# Reshaping a minibinder against a leucine-rich repeat protein

The target, a leucine-rich repeat domain-containing protein from Gammaproteobacteria: MAGCKSYSVSLNNNTIYTPLPLFNDFAIGDTHLSDCVEQTINDKKITKAEDLKQLNCSHAGISSLAGLEKFYHLEQINLSENNLQSISALKNFSKLEVLILRKNNLTSAEPLLGMLALRELDVSENVKLACNDLKQLAANTNKDDLKLTLPEQCK

The starting binder, a 72-residue miniprotein: QNKEREEFLKEAREILSKYVSEEDKELFEAFLEARAESGFKISEEFDYDFDEEDERILRRFIKLLKYKAKKQ

Modelled complex:
């Protein structure tokens, strides 16, 4: 976990140095995702895209991740309880260690096979999710290296 | 233990020399860049430059490449 510290320098009760402005150079089409990302940036005082390491946007009504690609330094993402059918926007998230996708509408786990840094993955309650690539994902990893939570139809 | 690791590294070099698409190479290099402090480099030698996490990632990558080769 890493964040950019901000500080102000004051002289005679006047601030003479202010922190950098919040990061705003992104465009996310899904308004629910955009609102969640913007709130997170504001709450954590994120001034650079690479400083956003953790994102929790569960139960937010999100249907698309398009535009999230700029935040590829994310290490932990919770997108549980949304309406996602695709996670292709996450394909280059090479630092992603925790991905929670419980209760979405995913149908393919193929994009997950290339997420080599994962330590925790929850894809439970994706009732139409095909099991073949999930079985391959489990075969590609040692059980002690990945905490994998599967949907009932793949157990 | 050292025998299993040596056999793995030998297989990994063979697979990486013959099977890696440019897309797969870019994916793996992105993971290595994300872990710059590890010292791991894509090279023909694979000797002493990586930690347990880099080896874990490499092992997953090799298994992914084998899986893709079977699906062609």
């Amino acid at each position: 976990m890493a964040g950019c510290k901000s500080y102000s320098v004051s002289l005679n009760n006047n601030t003479i140095y202010t922190p950098l402005p919040l990061f705003n150079d992104f465009a996310i089409g899904d308004t629910h995702l955009s609102d969640c990302v913007e709130q997170t940036i504001n709450d954590k005082k994120i001034t650079k895209a690479e400083d956003l390491k953790q994102l929790n946007c569960s139960h937010a009504g999100i249907s698309s991740l398009a535009g999230l690609e700029k935040f590829y330094h994310l290490e932990q993402i919770n997108l549980s309880e949304n309406n996602l059918q695709s996670i292709s926007a996450l394909k280059n998230f090479s630092k992603l260690e925790v991905l929670i996708l419980r209760k979405n509408n995913l149908t393919s786990a193929e994009p997950l096979l290339g997420m080599l840094a994962l330590r925790e993955l929850d894809v439970s309650e994706n009732v139409k999710l095909a099991c073949n690539d999930l079985k391959q994902l489990a075969a590609n990893t040692n059980k002690d290296d990945l905490k994998l939570t599967l949907p009932e139809q793949c157990k | 233990q050292n025998k299993e690791r040596e056999e793995f590294l030998k297989e990994a070099r063979e697979i990486l020399s013959k099977y890696v698409s440019e897309e797969d190479k870019e994916l793996f290099e992105a993971f290595l860049e994300a872990r710059a402090e590890s010292g791991f480099k894509i090279s023909e030698e694979f000797d002493y430059d990586f930690d347990e996490e880099d080896e874990r990632i490499l092992r997953r990558f090799i298994k992914l490449l084998k899986y893709k080769a079977k699906k062609q």

The site centers on the target's L113 to L118 stretch, where a helix gives way to a loop carrying the hydrophobic L116. Binder helix 2 lies against this stretch and target S94 and K95. Binder helix 3 crosses it too, reaching target R119, D133, Q136, N140, T141 and D145.

All structures and binding effects here are computed estimates, and only experiments could confirm them. Each trial makes several replacements in the binder and is compared with the working design, the best one so far.

## Helices 2 and 3 around target L116

Trial 1 changes the binder by F31E+K63Y+L64I, and the predicted outcome is a large decline in binding. Binder F31 originally rests against target S94, M115, L116 and A117, while K63 meets target N140 and L64 meets target L113. The variant has no reliable bound arrangement, so its new contacts are unknown. Putting a charged glutamate against a mostly nonpolar patch is a plausible cost.

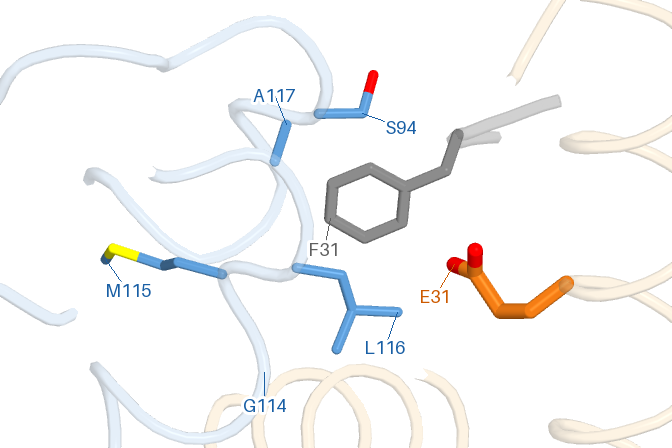
F31E overlaid on the earlier pose near target S94 and G114 to A117, with the old side chain gray, the new one orange and target residues blue. Here and below, any dashes link polar atoms that lie close in one sampled model; the text counts only contacts that most of the models share.

In trial 2, A34L+E53L+R56K+K63L is expected to weaken binding sharply. In the working design, binder A34 touches target K95, E53 forms a salt bridge with target R119, and R56 hydrogen bonds to the backbone of target L118. Leucine cannot form that salt bridge, and lysine has less reach than arginine. Either could matter, but the variant's placement is too uncertain to tell.

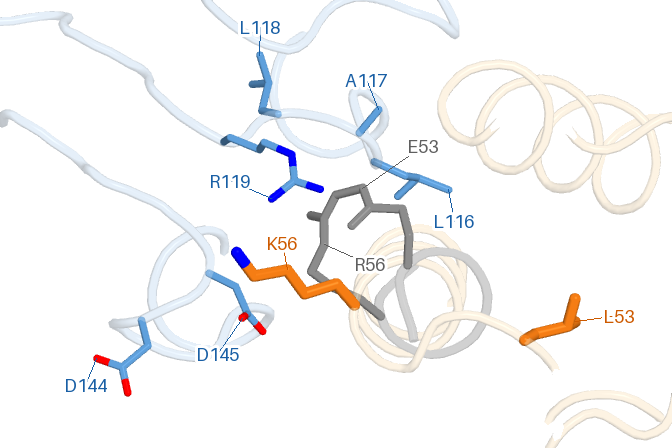
R56K and E53L overlaid on the earlier pose, with target L116 to R119, D144 and D145.

Trial 3, R56M+R60M+L64E, reads as a probable large loss in affinity. Binder R60 normally hydrogen bonds to the backbone of target L116, L118 and D145 while lying against L116 and T141. Methionine keeps a long side chain at 56 and 60 but has no donor groups, and E64 puts a charge where leucine met target L113. These are likely liabilities, though no dependable complex emerges to show them.

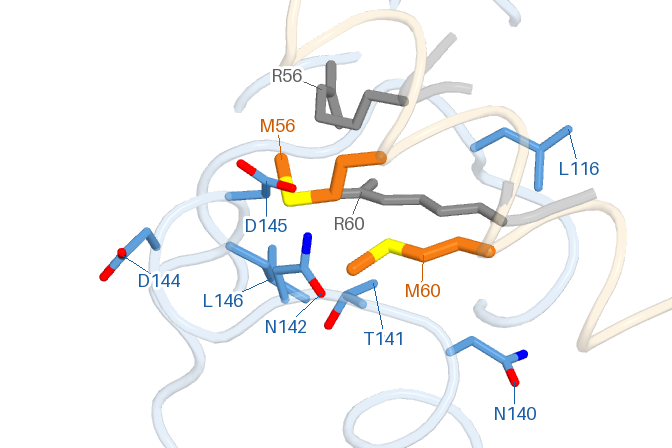
R60M and R56M overlaid on the earlier pose, with target L116, N140 to N142 and D144 to L146.

For trial 4, the calculations indicate that R56M+I57M+L64T+Y67R strongly disfavors complex formation. Binder I57 helps cover target L116, and Y67 leans on target L113 and Q136 while hydrogen bonding to D133. Threonine at 64 and arginine at 67 offer less hydrophobic surface to target L113, which may contribute. The new contacts cannot be assigned with confidence.

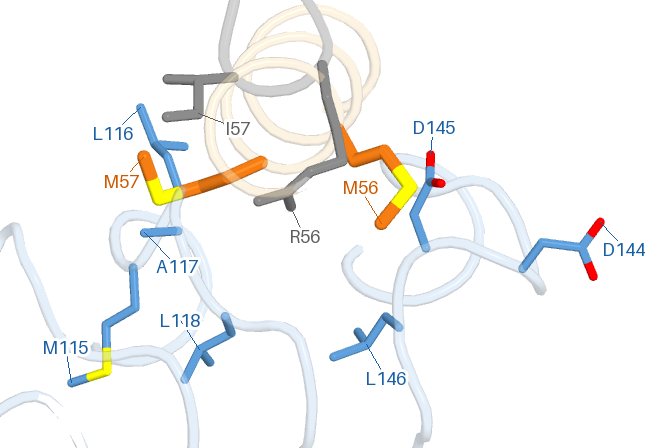
R56M and I57M overlaid on the earlier pose, with target M115 to L118 and D144 to L146.

Judged against the working design, trial 5's E53M+R60Y+K63Y confers greatly diminished predicted binding. The variant settles into no clear position. Methionine cannot pair with target R119 as binder E53 does, and a rigid tyrosine at 60 is unlikely to reproduce arginine's fan of backbone hydrogen bonds. A second ring, where binder K63 met target N140, could add crowding.

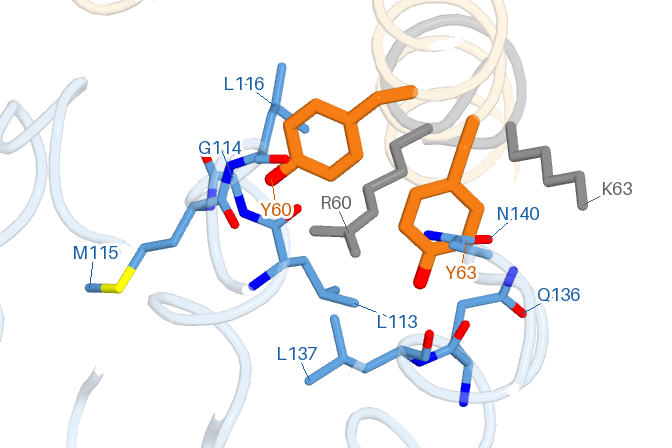
R60Y and K63Y overlaid on the earlier pose, with target L113 to L116, Q136, L137 and N140.

## Binder position 31 and the surface beside target S94

In trial 6, the F31L+A34L+K63E variant is predicted to recognize the target more poorly. Leucine preserves the hydrophobic character of position 31 but loses the flat ring that lay against target S94 and L116. Position 34 grows beside target K95, and position 63 reverses its charge beside target N140. Without a trustworthy model of the complex, these effects cannot be separated.

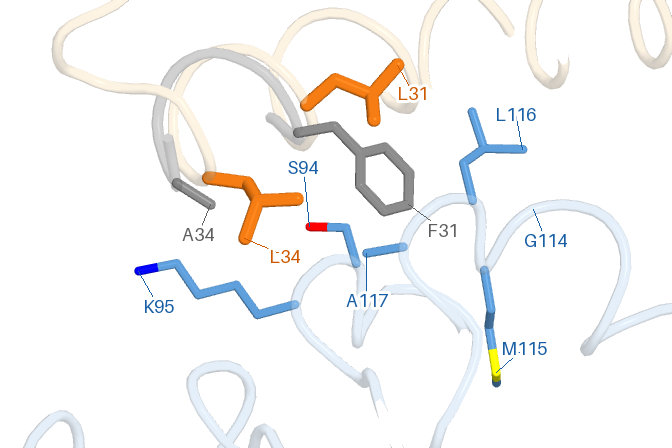
F31L and A34L, with target S94, K95 and G114 to A117.

Trial 7 introduces F31Q+R56I+R60H+K63M, and the computed outcome is a steep decline in binding. Glutamine removes the ring at binder position 31, isoleucine at 56 cannot donate a side-chain hydrogen bond, and histidine at 60 is much shorter than arginine. Losing the arginines' hold on the target backbone is a reasonable suspicion, although the variant's binding geometry is unresolved.

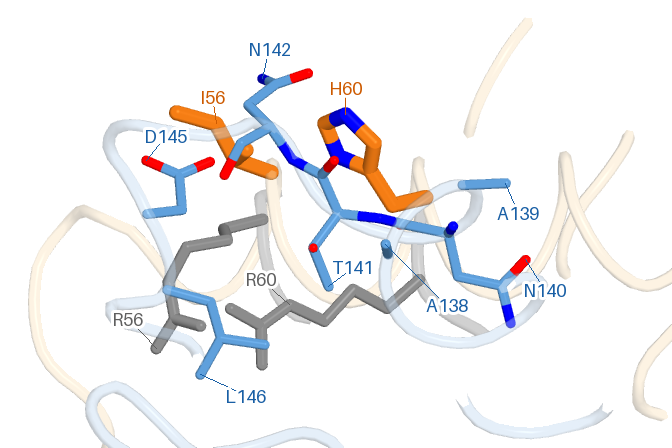
R60H and R56I overlaid on the earlier pose, with target A138 to N142, D145 and L146.

The expectation for trial 8 is that F31Y+L32F+E45D+L64F weakens binding greatly. Binder L32 and E45 have no lasting contact with the target. Tyrosine adds a hydroxyl to the ring facing target S94 and L116, and phenylalanine adds bulk where L64 met target L113. The variant cannot be placed reliably, and the old contacts do not identify the cause.

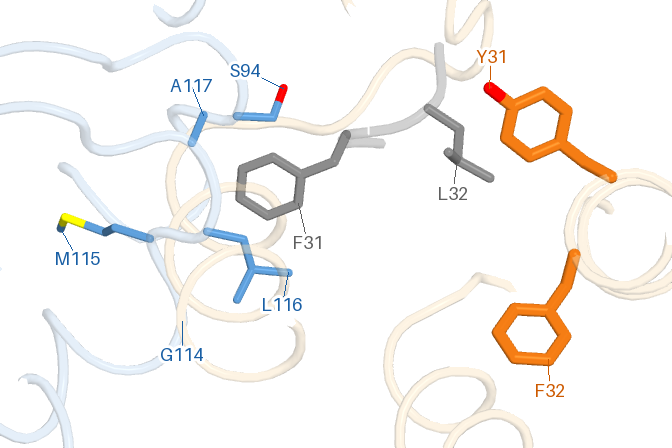
F31Y and L32F overlaid on the earlier pose, with target S94 and G114 to A117.

Trial 9, F31L+K63Q+L64I+K71R, comes out as a probable large loss in affinity, with no convincing bound model. Binder K71 starts without a persistent target contact, and glutamine removes the charge beside target N140. The other replacements remain hydrophobic but alter the shapes presented to target L116 and L113, suggesting that hydrophobicity alone may not be enough. The starting binder is still the working design.

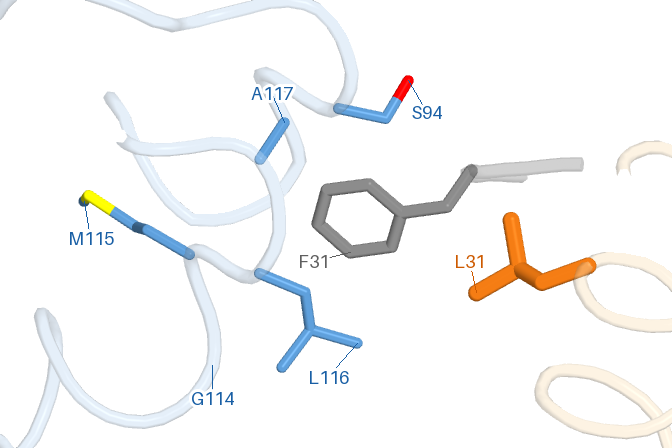
F31L overlaid on the earlier pose, with target S94 and G114 to A117.

In trial 10, the calculations indicate that Q1N+F28I+F31H strongly favors complex formation. Binder position 1 stays out of contact, and position 28 only grazes target L116 before and after. H31 gives up phenylalanine's contacts with target M115 and A117, keeps those with S94 and L116, and adds a hydrogen bond to the L116 backbone.

Histidine combines a flat ring with polar nitrogens, which suits a loop offering both a hydrophobic side chain and an accessible backbone. That is the likeliest explanation, though H31 is not tested alone. All three replacements enter the working design.

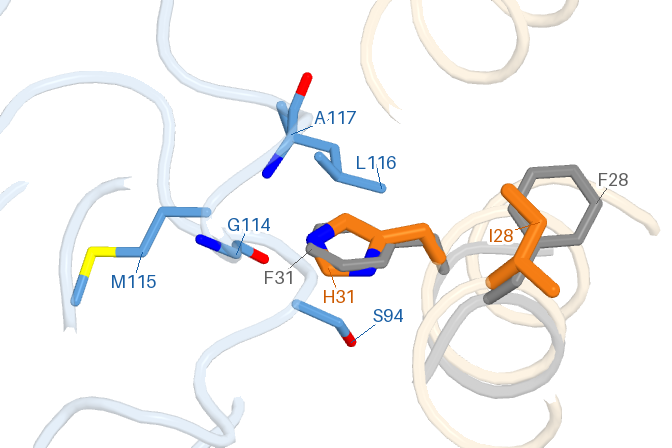
F31H and F28I, with target S94 and G114 to A117.

## Behind the binding face

Against this working design, trial 11's I15A+V20G+E33R+E37H confers improved predicted binding. Binder position 15 lies in helix 1, 33 in helix 2, and 20 and 37 in loops. None holds a contact with the target before or after, and the backbone hydrogen bond from binder A30 to target S94 is lost. The contacts therefore do not explain the gain, which might reflect a shift in the fold or a less negative overall charge. All four replacements are carried forward.

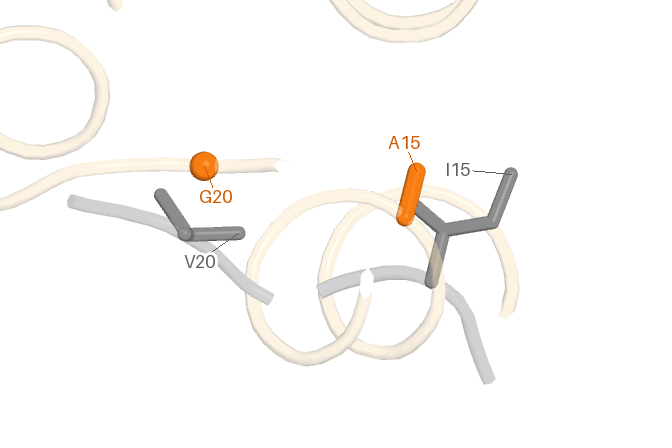
I15A and V20G, with no target residue near enough to draw.

In trial 12, the E6K+S21D+K25L variant leaves predicted recognition of the target about the same. These binder positions, in helix 1, a loop and helix 2, remain out of contact. Elsewhere, binder R60 trades packing against target T141 for a hydrogen bond to it, and K63 gains one to the backbone of target A139. Extra hydrogen bonds in a model need not mean a better design, and the replacements are not kept.

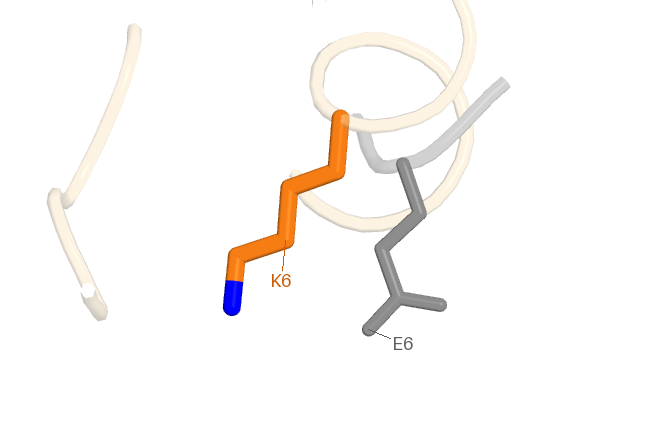
E6K, with no target residue near enough to draw.

## Across the binding face, from target S94 to D133

Trial 13 makes the change H31L+I57W+K63E, and the predicted outcome is a large decline in binding. Leucine cannot supply binder H31's hydrogen bond to the target L116 backbone. Tryptophan may be too bulky where I57 meets that same residue, and E63 reverses the charge near target N140. These remain inferences because no well-defined complex is obtained.

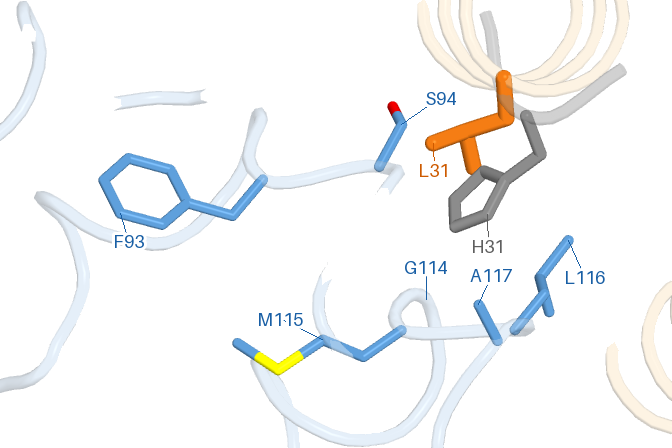
H31L overlaid on the earlier pose, with target F93, S94 and G114 to A117.

In trial 14, H31T+A34L+K63H is expected to weaken binding. Binder T31 still touches target S94 but loses both the packing and the hydrogen bond with L116. L34 meets target S94 and K95 just as alanine does, and H63 stays against target N140. Binder R56 gains contact with target R119, while R60 exchanges its backbone hydrogen bond to target D145 for one to M115. The clearest loss is at position 31, where threonine seems too short to span the patch.

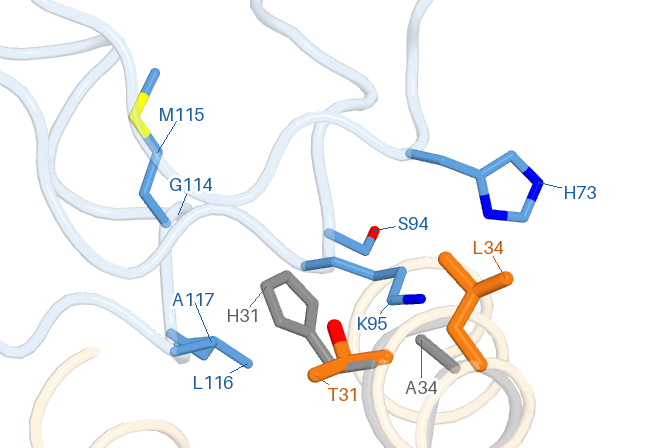
H31T and A34L, with target H73, S94, K95 and G114 to A117.

Trial 15, R60N+K63R+Y67F+K71P, reads as a probable loss in affinity. Binder N60 retains its contact and backbone hydrogen bond with target L116 but no longer reaches L118, T141 or D145. F67 keeps only target Q136, losing L113 and D133, including the hydrogen bond to D133. P71 removes a salt bridge that binder K71 makes with target D133 in the working design.

There are gains too: binder R63 forms a salt bridge with target D145, and R56 adds contacts with target A117, R119 and the D145 backbone. They apparently do not offset the losses.

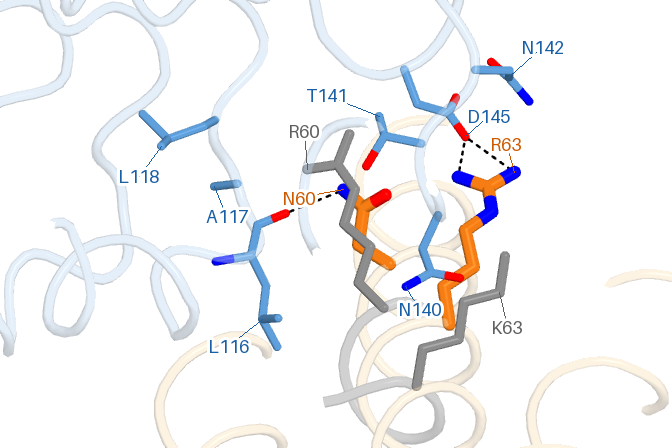
R60N and K63R, with target L116 to L118, N140 to N142 and D145.

For trial 16, the calculations indicate that E53Q+R56K+I57T+F61Y strongly disfavors complex formation. Binder Q53 loses the salt bridge to target R119, while K56 preserves the one R56 now makes with target D145. T57 and Y61 both still touch target L116, but each brings a hydroxyl toward its hydrophobic side chain. That added polarity may be costly, though the contacts alone hardly explain so large a drop.

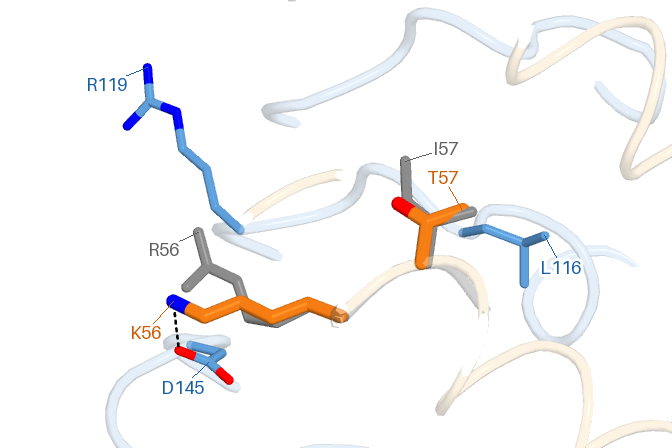
R56K and I57T, with target L116, R119 and D145.

Judged against the working design, trial 17's F8L+A36G+L64F confers improved predicted binding. Binder positions 8, in helix 1, and 36, in a loop, stay clear of the target. F64 keeps leucine's contact with target L113 and extends to G114, whose lack of a side chain plausibly leaves room for a ring. L64F also appears in trial 8's much poorer variant, so any benefit depends on the accompanying sequence or can be outweighed by it. All three replacements are kept.

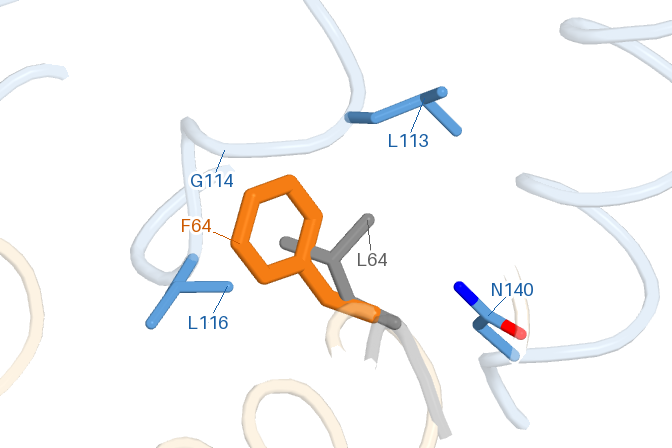
L64F, with target L113, G114, L116 and N140.

## The complex and what the target asks of a binder

The best design overall combines trials 10, 11 and 17. It is predicted to bind far better than the starting binder, and its interface is modelled with confidence.

Its sequence is: NNKEREELLKEAREALSKYGSEEDKELIEAHLRARGHSGFKISEEFDYDFDEEDERILRRFIKFLKYKAKKQ

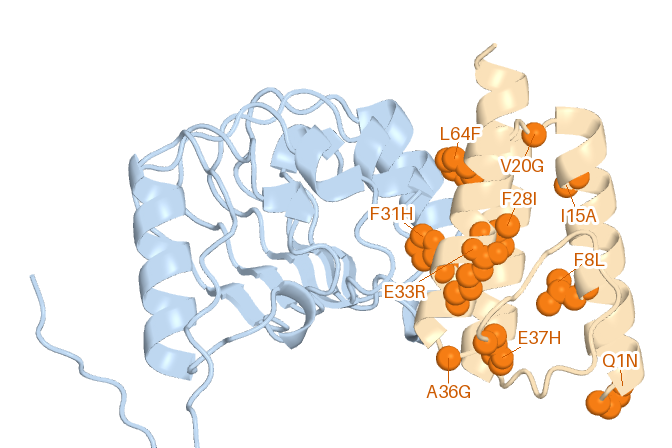
The whole final complex, with the target pale blue, the binder pale orange and side chains that differ from the start as orange spheres.

Because replacements come in groups, the preferences at individual positions are inferred. The predictions favor hydrophobic cover for target L116 from binder I57 and F61, together with hydrogen bonds to the surrounding target backbone. At binder position 31, that means a compact ring able to hydrogen bond, as histidine does. At 60, it means arginine, long enough to link target L116, L118 and D145.

Toward target L113 and G114, the favored design places hydrophobic side chains at binder positions 27 and 64, with phenylalanine suiting 64 in this background. Binder Y67 and K71 give target D133 a hydrogen bond and a salt bridge. At the edges, the predictions favor keeping binder A34 by target S94 and K95, R56 by D145, and K63 by N140.

The combinations to avoid, by these predictions, are those that remove binder R60, put a non-aromatic side chain at 31, add polarity at 57, 61 or 64, or strip away the partners of target D133.